Target, NlpE N-terminal domain-containing protein from Bacteroidota: MKAFFTILILISSMTVFSQVDKSAGDYLRTLKTDNGDLIEYKLTLNEDGTFIFHSYSNIKQAVPPETNTYGKGKWTVENNVISFFADKQKDIDKKNTLDFTNSKARFITKNPRNKTDQIIKTRLQFLQSDIFWMARIEMFKI
Starting binder, an 89-residue minibinder: NNEEDDEKLLEEALRMQEILKKIMEVLDMFVAELKKQLKDVGDPNSPEGKELKKQIFALLFAEHYIAQIGMKLQKIINELEKKKEERAQ

Co-folded model of the target and the binder:
């Protein structure tokens, strides 16, 4: 009886680790205009459950033209939905001003059983965020 | 009075953030509609498809420009909330 429950716990833990392994990595979103303005979002999901977000902008008529904005904290994954959390005391400071708590993103990748020639890019699709401009953002794994 | 001025500035910043959020929601609706039209065109490389892509890109850039404003606003909000918390101690 005890061995059966131990095996179930181990199997459940292995499925969680598999989702973390598949989801971890670097994700990018880039917009560049014809006149050379650039906005670039990078999100790094580390296997240890931490994340770093970086927004770089170079908008020539802005003051200053180059800006950098950051966020950090922890992430978890369940059923291909990534949930973000930031501790206000540890994760929010003068550098890391973005609070990703209550942000959720769907991890989307090609199902290995899908034998079609359909191109499915591995990506994150944000579903919600208290950061009003993140709520529907899509970012591609690089 | 600096405390009263800081609280009025925080209230204005939060109101501005709410306005930007509503503008973003409207832009998202336009982007979603144009993407639906692009799907219905069939050939995204047709003249109609290319025009829809240009319109979508222009809206996406406008959204990210608003996001840059939101980032600056959030820095102001964070600073004012920290001052308010320090005064409450």
């Amino acid at each position: 009886m005890k061995a059966f429950f131990t095996i179930l716990i181990l199997i459940s833990s292995m499925t969680v680790f598999s989702q973390v392994d598949k989801s971890a990595g670097d994700y990018l979103r880039t917009l560049k205009t014809d006149n050379g303005d650039l906005i670039e979002y990078k999100l790094t999901l580390n296997e240890d459950g931490t994340f770093i977000f970086h927004s770089y902008s170079n908008i020539k008529q802005a003051v200053p033209p180059e800006t950098n904005t950051y966020g950090k904290g922890k992430w978890t994954v369940e059923n291909n939905v990534i949930s973000f959390f930031a501790d206000k005391q540890k994760d929010i400071d003068k550098k890391n001003t973005l609070d990703f708590t209550n942000s959720k993103a769907r991890f989307i990748t090609k199902n290995p059983r899908n034998k079609t020639d359909q191109i499915i890019k591995t990506r994150l699709q944000f579903l919600q965020s208290d950061i009003f401009w993140m709520a529907r953002i899509e970012m591609f794994k690089i | 009075n600096n405390e009263e001025d800081d609280e009025k500035l925080l209230e204005e910043a939060l109101r501005m953030q709410e306005i930007l959020k509503k503008i973003m929601e409207v832009l998202d609706m336009f982007v979603a509609e144009l993407k639906k039209q692009l799907k219905d065109v069939g050939d995204p490389n047709s003249p109609e498809g290319k025009e829809l892509k240009k319109q979508i890109f222009a809206l996406l850039f406008a959204e990210h420009y608003i996001a840059q404003i939101g980032m600056k606003l959030q820095k102001i909000i964070n600073e004012l909330e920290k001052k308010k918390e320090e005064r409450a101690q």

The site on the target combines a strand surface, including L31, T33, I39, Y41 and S57, with the helical aromatics F132 and W133 and a loop at T97. The binder met it with two helices. On helix 1, Q17, L20, K21 and M24 packed against the target's F132, while D28 lay near its R136. On helix 2, F57 and F61 covered the strands around T33, H64 and Q68 hydrogen-bonded there, A67 and M71 met W133, and N78 reached the T97 backbone.

All structures and binding outcomes described here were computed; none was measured in a laboratory. Each candidate was compared with the best design so far, the baseline.

## Candidate 1: F61L and I69R

This candidate carried F61L and I69R, both on helix 2, and was predicted to be a stronger binder than the starting design. It became the baseline. F61 had packed on the target's T33, D37 and I39; L61 kept only T33. Residue 69 had no steady target contact before or after. The contacts therefore don't explain the gain, though arginine may simply suit a position off the interface better than greasy isoleucine.

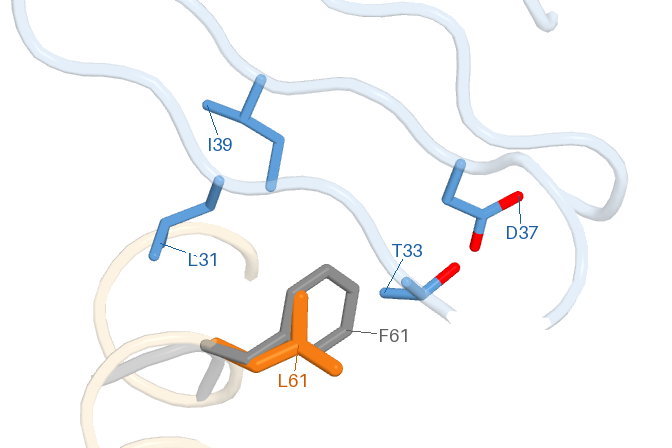
F61L beside the target's L31, T33, D37 and I39, with the old side chain gray, the new one orange and the target residues blue. Throughout, dashed lines are the polar contacts of just the one model drawn; the discussion ignores those that don't recur across predictions.

## Candidate 2: D28T, A67G and K75A

D28T on helix 1 joined A67G and K75A on helix 2, and the set was predicted to be deleterious. The baseline stayed. The substituted positions all loosened their hold, on the target's R136, W133 and T97 respectively. Q68 gained a hydrogen bond to S55, but H64 lost its bond to Y41. Smaller side chains at 67 and 75 probably left less surface to pack, although the three effects can't be separated.

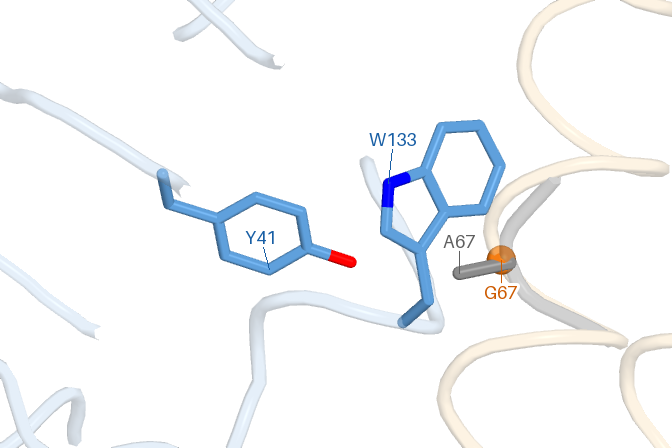
A67G near the target's Y41 and W133.

## Candidate 3: L61M and G70V

With L61M and G70V together on helix 2, the complex was predicted to be strongly destabilized, so the baseline was kept. M61 held T33 and added I39. V70 packed on the target's F132, which G70 had only grazed, but Q17, L20 and I66 all lost their packing on that same ring. The bulkier valine may have crowded out these neighbors.

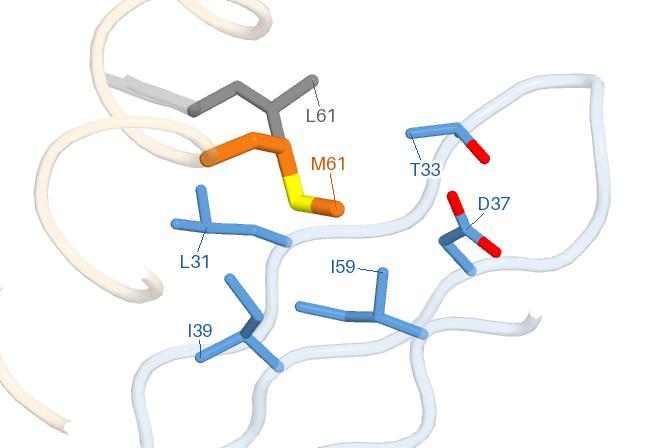
L61M among the target's L31, T33, D37, I39 and I59.

## Candidate 4: Q17M and F57L

Q17M on helix 1 and F57L on helix 2 were predicted to be beneficial as a pair, and both were carried into a new baseline. Contacts alone would not have suggested it. M17 touched F132 and W133 only lightly, whereas Q17 had packed on F132. L57 likewise had a looser grip on K32 and T33 than F57, which had also covered L31. H64 lost its hydrogen bond to Y41. The source of the predicted gain remains unclear.

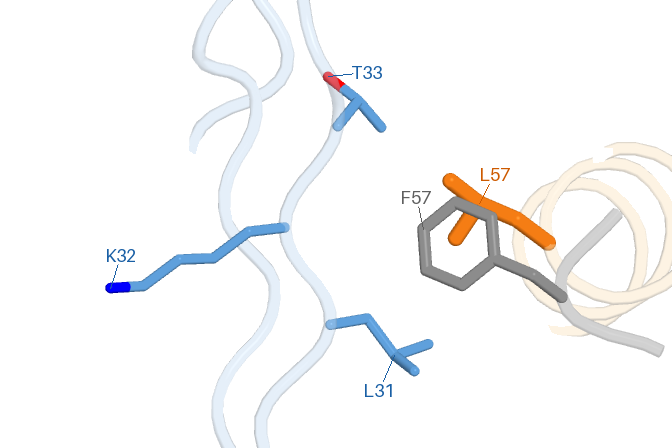
F57L near the target's L31, K32 and T33.

## Candidate 5: Y65F and N78D

Y65F and N78D, both on helix 2, made a candidate expected to be a much weaker binder. The baseline did not change. F65 still packed on the target's I59, as Y65 had. At 78, however, the asparagine's hydrogen bond to the T97 backbone disappeared, and D78 made no steady contact. Losing that polar anchor is the likelier cause, since aspartate brings a negative charge in place of a neutral amide.

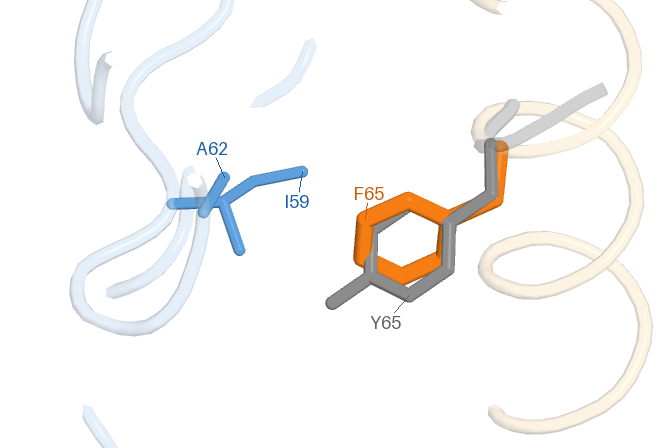
Y65F near the target's I59 and A62.

## Candidate 6: L20M and A67P

L20M on helix 1 and A67P on helix 2 were together predicted to destabilize the complex, and the baseline remained in place. M20 still packed on F132 and P67 on W133. Around them, Y65 gained a hydrogen bond to the target's D37, while H64 lost its bond to S57 and L60 lost L31. Proline fits poorly within a helix, which may have outweighed the contacts that survived.

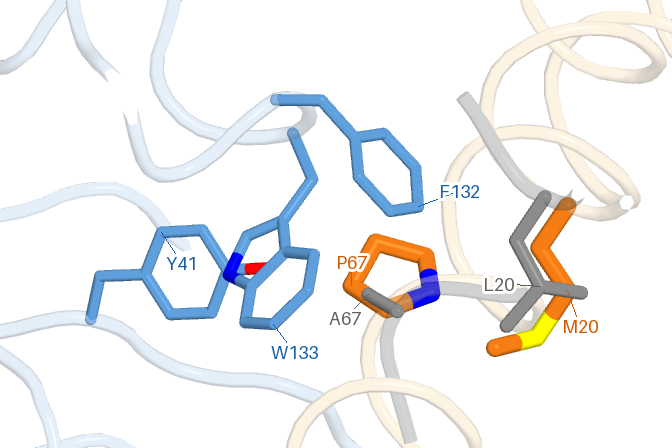
L20M and A67P with the target's Y41, F132 and W133.

## Candidate 7: Y65W, I66Y and G70L

Three helix 2 substitutions, Y65W, I66Y and G70L, were predicted to be severely deleterious in combination. The baseline held. Previously Y65 had packed on the target's I59, I66 on F132, and G70 had lain lightly against F132 and W133. The model could not settle on a reliable placement for the changed binder, so its new contacts can't be read. All three side chains grew, and the interface may lack room for them.

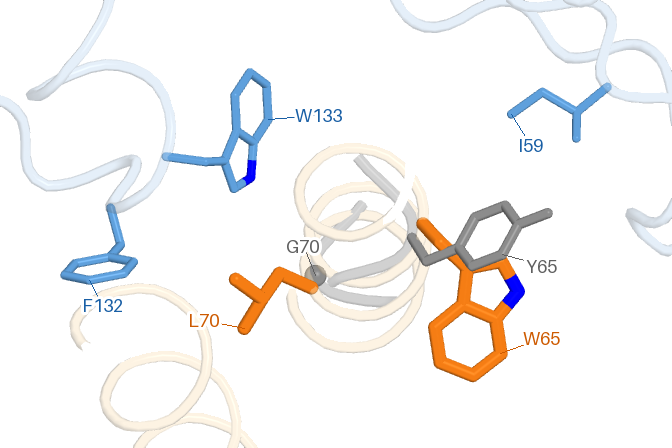
Y65W and G70L near the target's I59, F132 and W133.

## Candidate 8: H64Y and A67M

H64Y and A67M, again on helix 2, produced a candidate expected to bind far more weakly, leaving the baseline as it was. Y64 gave up the histidine's hydrogen bond to S57 for one to R29, and packed on L31 and I39. M67 kept W133 and reached Y41. Contacts were gained overall, so they don't account for the drop; extra bulk at both positions may have strained the fit.

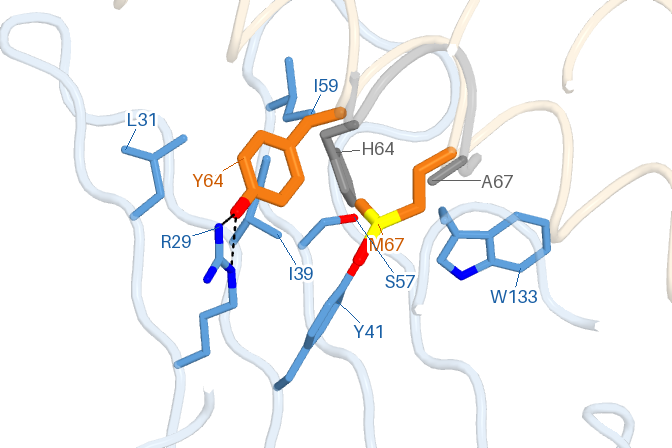
H64Y and A67M among the target's R29, L31, I39, Y41, S57, I59 and W133.

## Candidate 9: A67T, G70R and Q74I

A67T, G70R and Q74I, all on helix 2, were predicted to be strongly deleterious as a group, and the baseline was retained. A67 had packed on W133, G70 had skimmed F132 and W133, and Q74 had skimmed T97 and L98. No dependable arrangement emerged for the variant. Arginine is far larger than glycine, and may not fit so close to the target's aromatics.

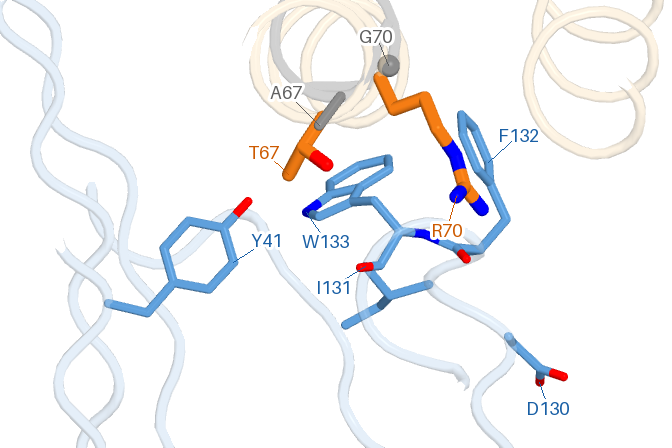
A67T and G70R laid onto the earlier design's pose, near the target's Y41, D130, I131, F132 and W133.

## Candidate 10: K21L and M71I

K21L on helix 1 and M71I on helix 2 gave a pair predicted to destabilize the complex severely. The baseline was unchanged. L21 still packed on F132, and I71 still packed on T69 and W133. Nearby, H64 and Q68 both lost their hydrogen bonds to the target's S57. Isoleucine is stiffer and branched closer to the backbone than methionine, which may have disturbed the surrounding fit.

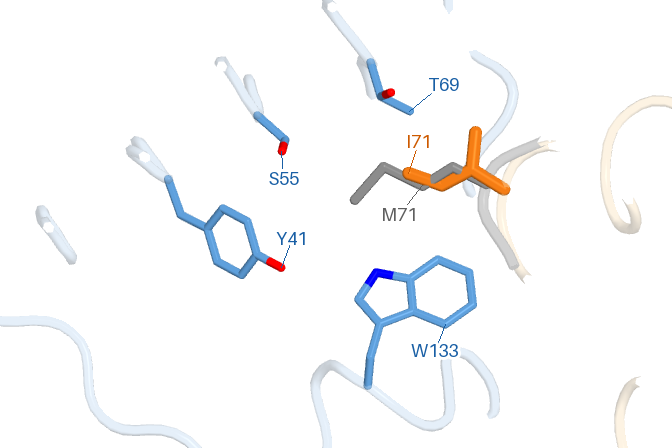
M71I near the target's Y41, S55, T69 and W133.

## Candidate 11: K21R and N78S

K21R on helix 1 and N78S on helix 2 were together expected to make a far weaker binder, so the baseline stood. R21 kept both the positive charge and the packing on F132. S78 merely brushed T97, without the asparagine's hydrogen bond to its backbone. H64 swapped its bond to S57 for one to Y41. Serine's shorter side chain probably could not maintain the contact at T97.

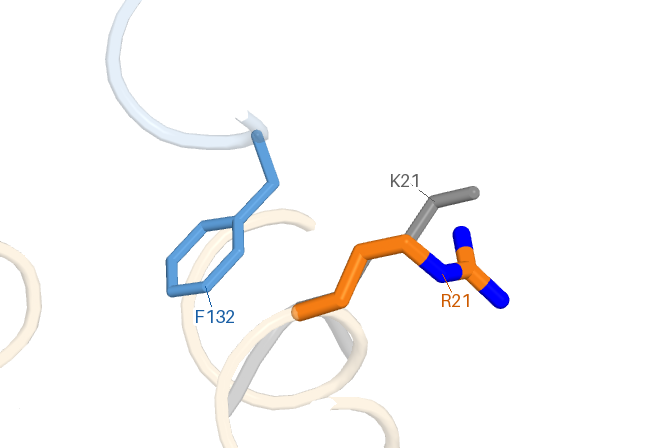
K21R against the target's F132.

## Candidate 12: D28Y and Y65H

D28Y on helix 1 and Y65H on helix 2 were predicted to be neutral together, and the baseline was not replaced. Y28 packed on R136, which D28 had scarcely touched, and hydrogen-bonded to the F132 backbone. H65, meanwhile, had a weaker hold on I59 than Y65. The larger aromatic side chain's gain at 28 may have been offset by the loss at 65.

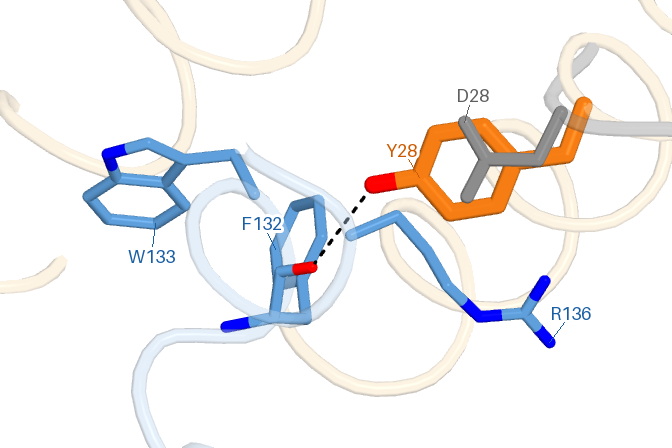
D28Y near the target's F132, W133 and R136.

## Candidate 13: A67W and Q74E

On helix 2, A67W and Q74E were jointly predicted to be highly deleterious, and the baseline carried on. A67 had packed neatly on W133, while Q74 had only light contact with T97 and L98. The changed complex had no trustworthy predicted pose. Replacing alanine with the largest natural side chain probably overfilled the space facing W133, though Q74E cannot be excluded as a contributor.

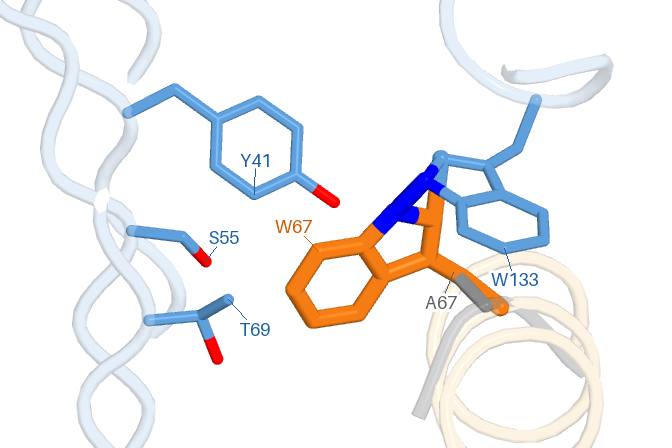
A67W near the target's Y41, S55, T69 and W133.

## Candidate 14: K21V and A67T

K21V on helix 1 and A67T on helix 2 were predicted to make essentially no difference as a pair. The baseline was kept. V21 still packed on F132, and T67 on W133. H64 picked up packing on I59 as Y65 lost it. Threonine is only modestly larger than alanine, which may be why W133 could still accommodate it.

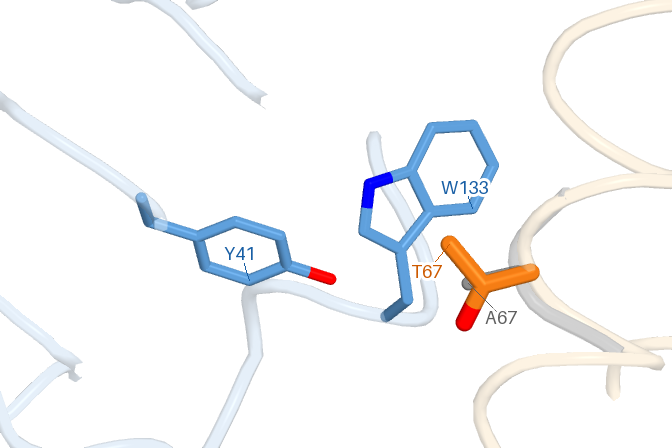
A67T near the target's Y41 and W133.

## Candidate 15: Y65R and G70S

Y65R and G70S, both on helix 2, were also predicted to be neutral overall, so the baseline remained. R65 lost the tyrosine's packing on I59 and made no steady contact. S70 packed on F132 and hydrogen-bonded to W133, where G70 had made only light contact. H64 also regained a hydrogen bond to Y41. Serine's small polar side chain may have offset the loss at 65.

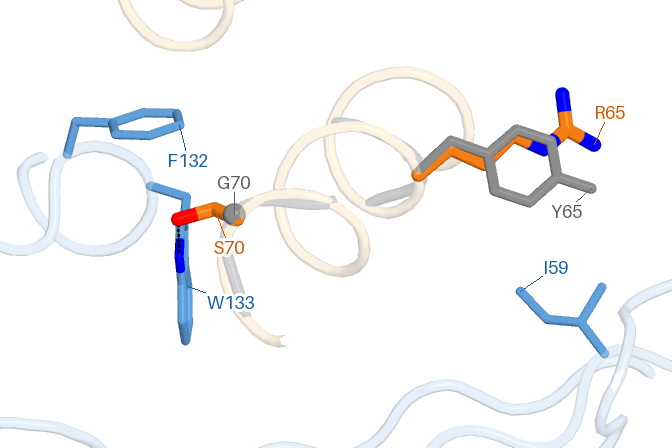
Y65R and G70S near the target's I59, F132 and W133.

## Candidate 16: M24F, L61F and G70S

M24F on helix 1, with L61F and G70S on helix 2, was predicted to be beneficial as a set, and all three substitutions entered the baseline. F24 kept methionine's packing on F132 and W133. F61 spread from T33 across L31, D37, I39 and I59. S70 packed on F132 and hydrogen-bonded to W133, and H64 regained Y41. Phenylalanine's broad aromatic surface at 61 plausibly helped, but no single change can claim the gain.

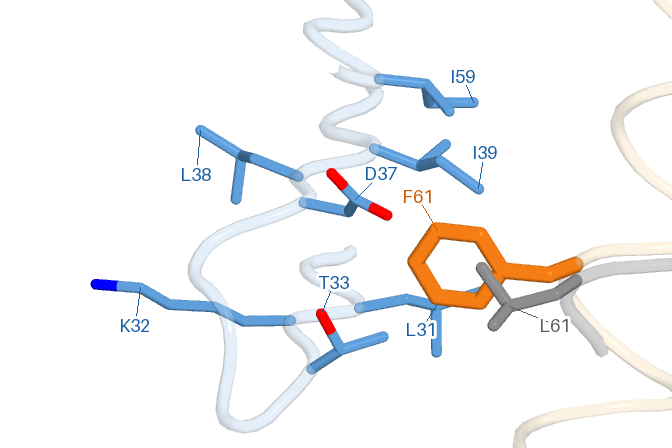
L61F among the target's L31, K32, T33, D37, L38, I39 and I59.

## The final design

That last candidate was the overall best, and was predicted to be a far stronger binder than the start. It differs by Q17M, M24F, F57L, I69R and G70S, with position 61 back to phenylalanine.

Final binder: NNEEDDEKLLEEALRMMEILKKIFEVLDMFVAELKKQLKDVGDPNSPEGKELKKQILALLFAEHYIAQRSMKLQKIINELEKKKEERAQ

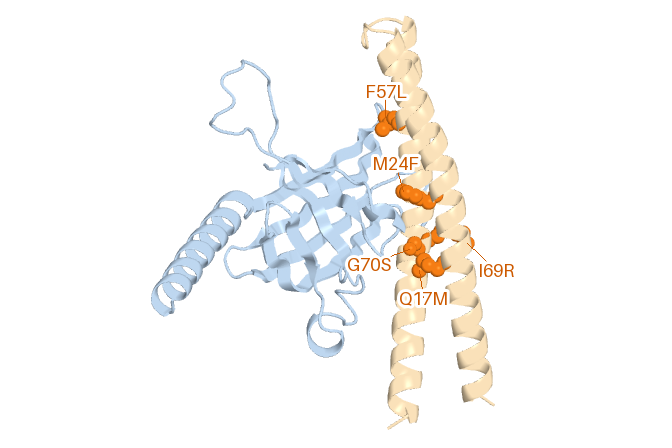
The whole final complex, with the target pale blue, the binder pale orange, and the side chains that differ from the start as orange spheres.

## What this target wants from a binder

The predictions favor a greasy helix 1 face against the target's F132 and W133, with L20 and F24 at its core and M17 alongside. K21 can apparently become valine.

On helix 2, L57, L60 and F61 cover the strands around L31 and T33. Position 61 suits a large hydrophobic residue, but leucine and phenylalanine each appeared in improved combinations, so the choice isn't settled. H64 supplies polar contacts to Y41, and Q68 to S57; H64Y appeared only in a poor pair.

Facing the aromatics, 67 and 70 favor small side chains. Alanine is the safe choice at 67: threonine was neutral in one pair, while glycine, proline, methionine and tryptophan all came in weaker candidates. At 70, serine did well, whereas valine, leucine and arginine accompanied large predicted losses. M71 is best left alone.

N78 looks like a key polar anchor at the T97 backbone, since aspartate and serine there both came with steep predicted drops. Position 65 seems more forgiving, as histidine and arginine both appeared in neutral pairs.

Above all, avoid bulk at 67 and 70, and avoid giving up the hydrogen bond at 78. Because every candidate combined substitutions, these remain patterns to test one at a time.